Antibody Fv mutants against a helical patch of peroxiredoxin

A methionine near the end of a peroxiredoxin helix stood out in this site, with side chains from both halves of the starting antibody Fv gathered around it. All complexes here were modeled, and every binding outcome was a prediction drawn from them rather than a measurement.

Target: MPNKLSMVVFSGTVDKLYPAAIMASGAVAMGMDVEIFLTFYGLDSFRQGQPQTNQKMDVNYAELAPMLAQLMKEKNVPSWYDMLLQAKSMGNVKVHACAMTLDLMGMKKEHLDPIVDDVVGVGEFVSNAKEGEITLFL

Starting Fv: VH: QVQLVQSGAEVKKPGASVKVSCKAFGYSFNSGFMHWVRQAPGQGLEWVGWINLANGKTNYAQKFQGRVTMTRDTSISTAYMELSRLRSDDTAVYYCARSGDDIFTYFPMVYWGQGTMVTVSS VL: DIQMTQSPSSVSASVGDRVTIACRASQSIHKMLNWYQQRPGKAPQLLIYARSNLASGVPSRFSGSGSGTDFTLTINSLQPEDFATYYCQQLYNKTTTFGGGTKLEIK

Numbering ran sequentially along each chain, not by an antibody scheme. Binder residues are marked heavy or light; unmarked residues, such as that methionine, M90, belong to the target. Each mutant was made from and compared with the reference, the best design so far.

1. Heavy S31I + heavy F33I + light K94H. Heavy S31 had grazed A29 and M30, heavy F33 had contacted V28 and M90, and light K94 had met S89, M90 and G91. Predicted binding was about the same, and the reference stayed. Heavy I31 packed more closely and light H94 added a hydrogen bond to the S89 backbone, perhaps offsetting reduced contact with V28 and M90.

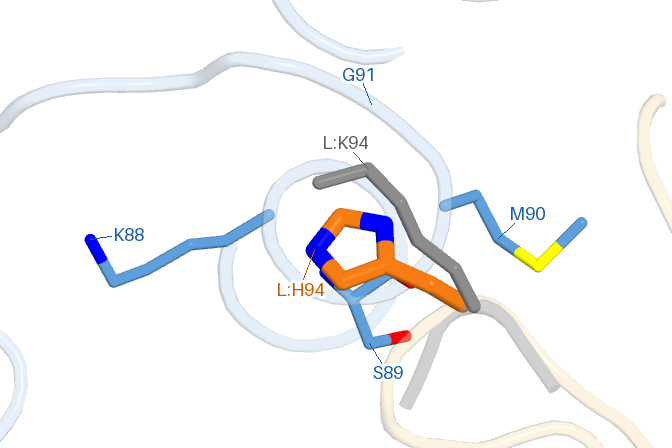
Light K94H near S89, M90 and G91, with the old side chain gray, the new one orange and target residues blue. In every panel, a dashed line is a polar contact in that particular model; the discussion ignores those that don't recur across predictions.

2. Heavy F33I + heavy Y106N + heavy F107N. Heavy F33 had touched V28 and M90, heavy Y106 had covered S25, G26 and A29, and heavy F107 had nestled among S25, V28, Q86, A87 and M90. The predicted loss was large. Heavy I33 kept M90, heavy N106 scarcely reached the target, and heavy N107 met only Q86 and S89. Its hydrogen bond to S89 probably could not repay the lost aromatic packing.

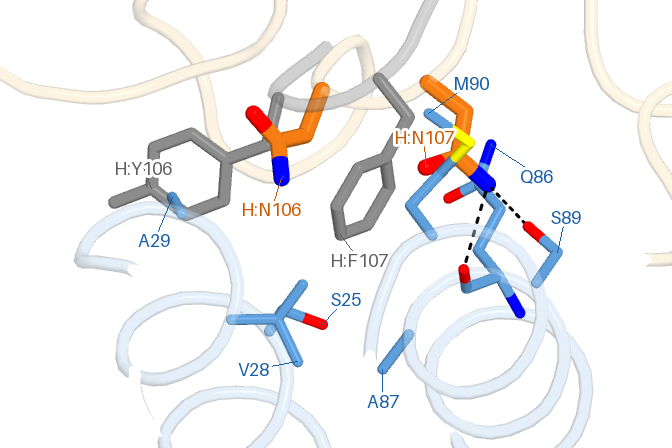
Heavy F107N + heavy Y106N beside S25, A29, Q86 and M90.

3. Heavy Y106F + light L91F. The tyrosine had lain over S25, G26 and A29; the leucine had touched M90 and bonded through its backbone to S89. Predicted binding hardly moved, and neither mutation was kept. Heavy F106 made the same contacts, suggesting a dispensable hydroxyl, while light F91 held S89 but left M90.

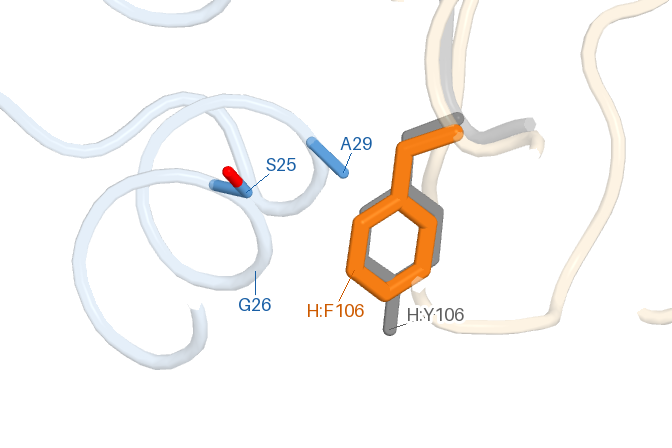
Heavy Y106F with S25, G26 and A29.

4. Heavy I103W + heavy F104W. In CDR-H3, the isoleucine had touched I22, and the phenylalanine V77, P78 and M83. The pair was predicted to boost binding and became the reference. Heavy W103 reached I22 and M83, heavy W104 kept V77 and P78, and light Y49 gained a hydrogen bond to the N76 backbone. Larger rings may have covered this nonpolar patch better.

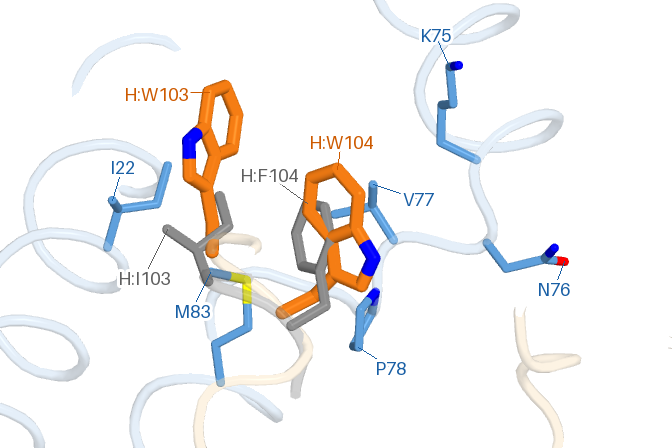
Heavy I103W + heavy F104W near I22, V77, P78 and M83.

5. Heavy N52G + heavy A54I + light Y92W. Heavy N52 in CDR-H2 had hydrogen-bonded to the V28 and A29 backbone, heavy A54 had touched M30, and the light Y92 backbone had bonded to S89. This mutant was predicted to bind worse. Heavy I54 kept M30 and light W92 lay against L85 and S89, but heavy G52 made no lasting contact and heavy N55 lost its bond to G31. The missing hydrogen bonds were a likely cost.

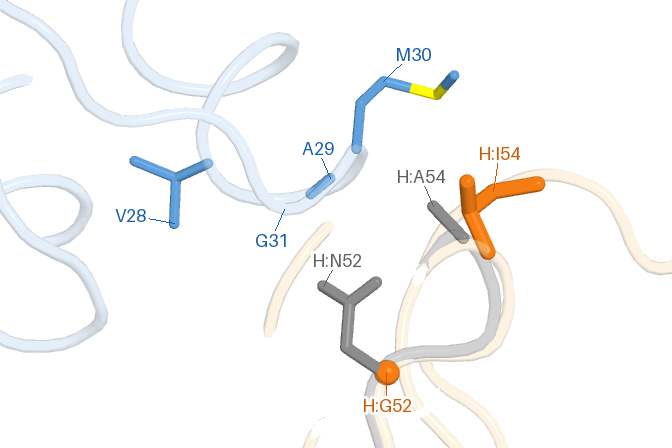
Heavy N52G + heavy A54I alongside V28, A29, M30 and G31.

6. Heavy N52M + light M32Y + light N53E. Heavy N52 had bonded to V28 and A29, light M32 had contacted L85, Q86 and S89, and light N53 had touched N76. Predicted binding was much weaker. Light Y32 lost S89 and light E53 stayed on N76. Heavy M52 only brushed the target and lacked an amide to donate hydrogen bonds, which plausibly contributed.

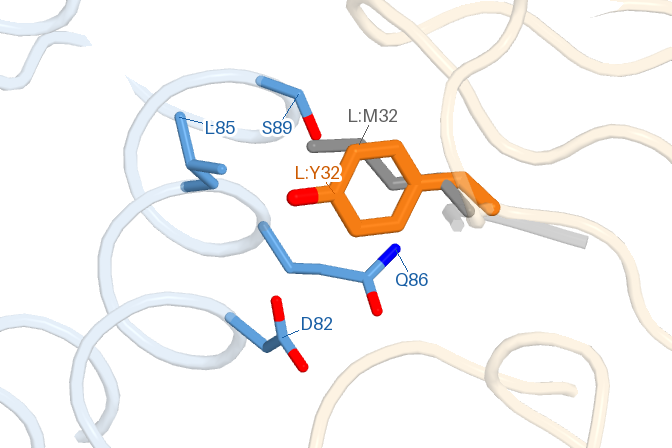
Light M32Y near D82, L85, Q86 and S89.

7. Heavy N30E + heavy F33Y + heavy Y106T. Heavy N30 had skimmed M30, heavy F33 had met V28 and M90, and heavy Y106 had covered S25, G26 and A29. The prediction was essentially unchanged, as was the reference. Heavy E30 remained peripheral, heavy Y33 kept M90, and heavy T106 kept only S25, so a ring at heavy 106 appeared unnecessary.

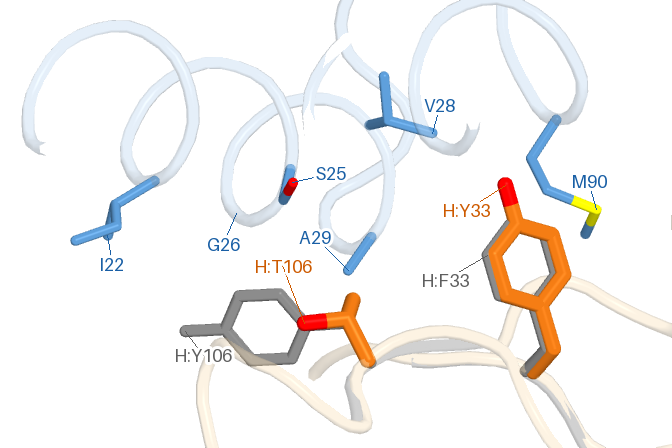
Heavy F33Y + heavy Y106T with S25, V28, A29 and M90.

8. Heavy S31M + heavy G32W + light N93R. Heavy S31 had touched M30, heavy G32 had shared a backbone hydrogen bond with A29, and light N93 had grazed S89 and M90. The combination was predicted to destabilize the complex. Contacts changed little and did not explain this, although replacing glycine might have strained CDR-H1.

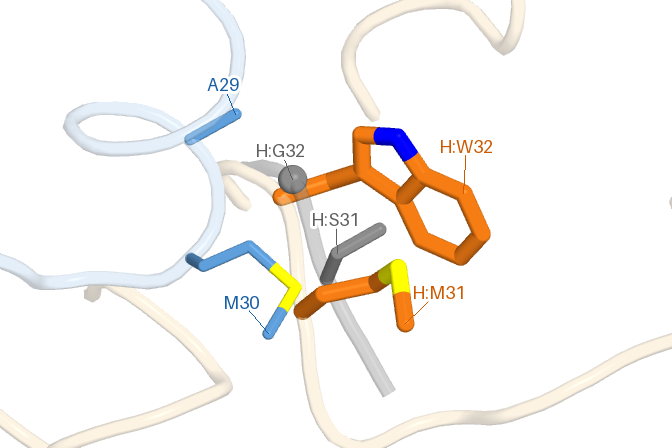
Heavy S31M + heavy G32W beside A29 and M30.

9. Heavy A54V + heavy Y106T + light L91Q. Heavy A54 had met M30, and heavy Y106 had covered S25, G26 and A29. Light L91 had packed against Q86 and M90, its backbone bonding to Q86. A predicted loss followed. Heavy V54 kept M30, heavy T106 made only faint contact, and light Q91 bonded to S89 in place of Q86. Light K94 also released S89 and M90, suggesting a disturbed CDR-L3.

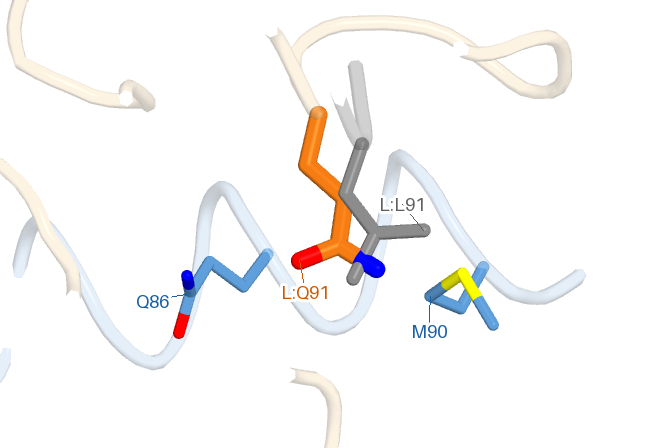
Light L91Q with Q86 and M90.

10. Heavy N52W + light L54H + light L91N. Heavy N52 had bonded to V28 and A29, and the backbones of light L54 and light L91 to N76 and Q86, respectively. The mutant was predicted to bind far worse. Heavy W52 touched G31 and kept the V28 bond, light H54 left the target, and light N91 switched to S89. Bonds lost at A29, N76 and Q86 may all have mattered.

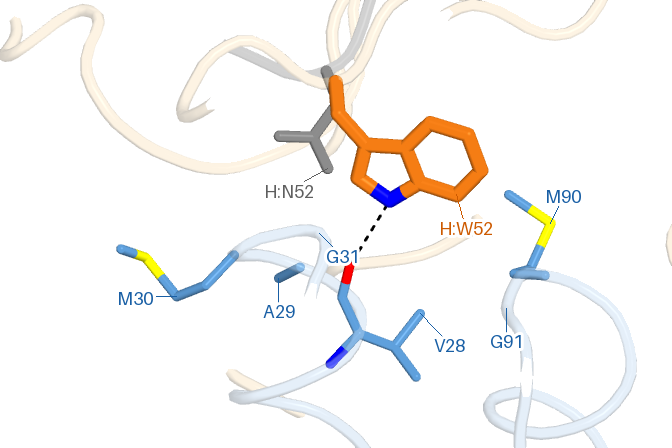
Heavy N52W near V28, A29, G31 and M90.

11. Heavy G32F + light N53I + light N93I. Heavy G32 had bonded to A29, light N53 had rested on N76, and light N93 had skimmed S89 and M90. These mutations were predicted to diminish binding sharply. Heavy F32 kept its bond and light I53 added P78, but heavy N52 lost its bond to A29, and light Y49 let go of N76 and P78. The damage may therefore have been indirect.

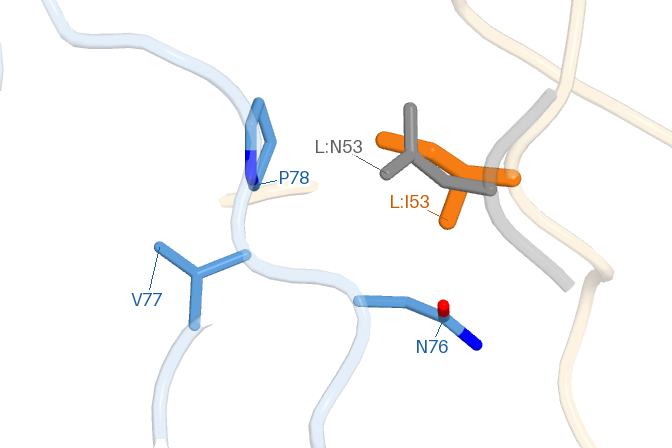
Light N53I alongside N76, V77 and P78.

12. Heavy Y106L + light H30Q + light M32L. Heavy Y106 had covered S25, G26 and A29. In CDR-L1, light H30 had grazed L85, and light M32 had contacted L85, Q86 and S89. Predicted binding was stronger, making this the reference. Heavy L106 touched S25, light Q30 settled onto L85, light L32 kept L85 and Q86, and heavy W50 gained M90. A better local fit perhaps outweighed losses that included the salt bridge from light K31 to D82.

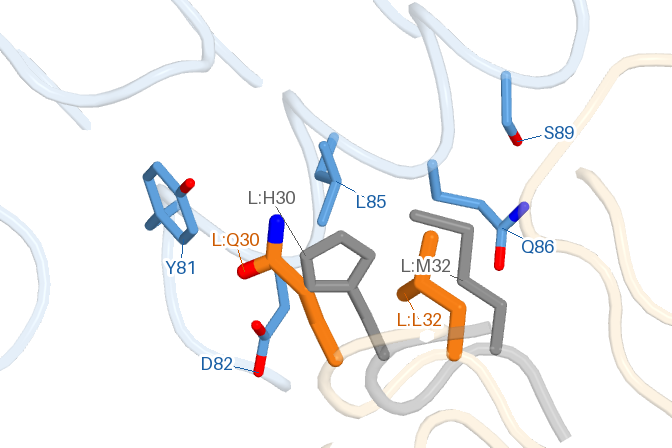
Light M32L + light H30Q near D82, L85, Q86 and S89.

13. Heavy W103I + light Q30D + light L91H. Heavy W103 had touched I22, light Q30 had touched L85, and light L91 had met M90 and bonded through its backbone to Q86 and S89. The result was a predicted loss. Heavy I103 and light D30 kept those partners, while light H91 bonded only to S89. The D82 salt bridge returned, but apparently could not offset bonds lost to Q86 and, from light L54, to N76.

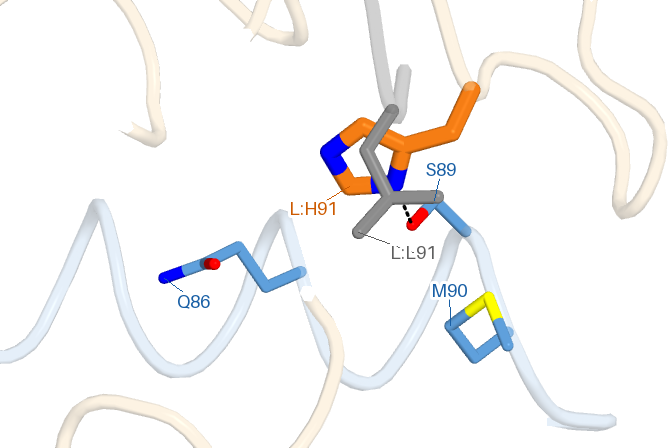
Light L91H with Q86, S89 and M90.

14. Light Y49R + light L54H. Both original residues had hydrogen-bonded to N76, and the framework tyrosine had also leaned on P78. The pair was predicted to diminish binding. Light R49 preserved its bond but not the proline contact, and light H54 merely brushed N76. Either loss could have loosened the hold on this target loop.

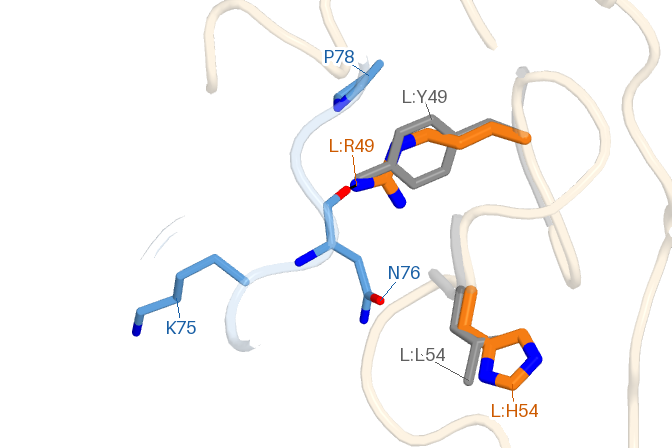
Light Y49R + light L54H beside K75, N76 and P78.

15. Heavy F107L + light Y49K. Heavy F107 had sat among S25, V28, Q86, A87 and M90, while light Y49 had held N76 and P78. Predicted binding was far weaker. Heavy L107 reached Q86, S89 and M90 but no longer spanned both helices, and light K49 hardly touched N76. Both rings may have mattered; their effects were not separated.

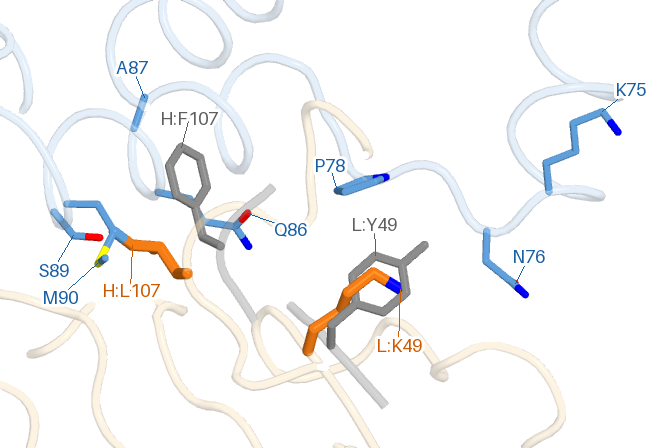
Heavy F107L + light Y49K with N76, P78, Q86 and M90.

16. Heavy S31I + heavy W103P + light L91S. Heavy S31 had touched M30, heavy W103 had touched I22, and light L91 had packed against Q86 and M90. The set was predicted to stabilize the complex and was kept. Heavy I31 added A29, heavy P103 still reached I22, and light S91 retained the backbone bonds to Q86 and S89 while adding a side-chain bond to Q86. A small hydroxyl may have fitted where larger polar groups had not.

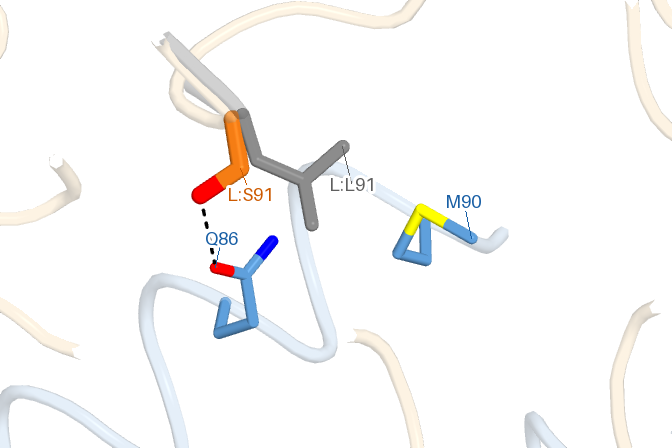
Light L91S beside Q86 and M90.

Mutant 16 was the best design overall, carrying forward mutations from mutants 4 and 12. It was predicted to bind far better than the start, with a confidently modeled interface. Its net changes were heavy S31I + I103P + F104W + Y106L and light H30Q + M32L + L91S.

Final Fv: VH: QVQLVQSGAEVKKPGASVKVSCKAFGYSFNIGFMHWVRQAPGQGLEWVGWINLANGKTNYAQKFQGRVTMTRDTSISTAYMELSRLRSDDTAVYYCARSGDDPWTLFPMVYWGQGTMVTVSS VL: DIQMTQSPSSVSASVGDRVTIACRASQSIQKLLNWYQQRPGKAPQLLIYARSNLASGVPSRFSGSGSGTDFTLTINSLQPEDFATYYCQQSYNKTTTFGGGTKLEIK

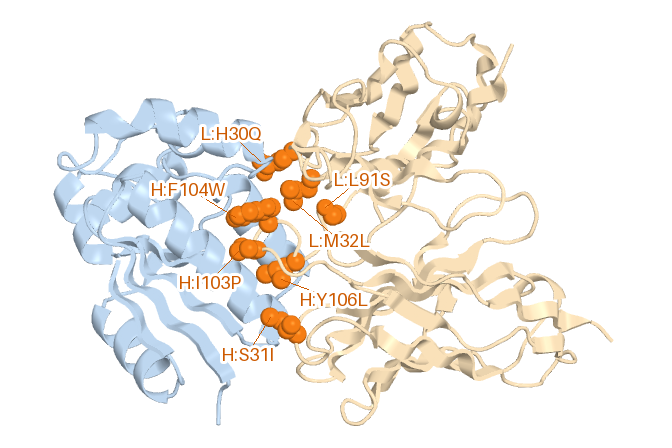
The final complex, with the target pale blue, the binder pale orange and side chains that differ from the start as orange spheres.

The predictions favored a nonpolar center ringed by hydrogen bonds, though mutations always came in groups and individual preferences remained inferences. At the center, they favored phenylalanine at heavy 107 bridging the helices, with heavy F33 and heavy W50 around M90. The V28 to G31 backbone was best met by glycine at heavy 32 and asparagines at heavy 52 and 55. The N76 to P78 loop suited aromatics at heavy 104 and light 49, plus leucine at light 54. Along L85 to S89, the favored set was glutamine at light 30, leucine at light 32 and serine at light 91. Modest nonpolar side chains sufficed at heavy 31, 103 and 106, and the D82 salt bridge was dispensable. The predictions argued against removing the ring at heavy 107, replacing heavy N52, adding bulk at heavy 32, or placing a positive charge at light 49, histidine at light 54 or larger polar residues at light 91.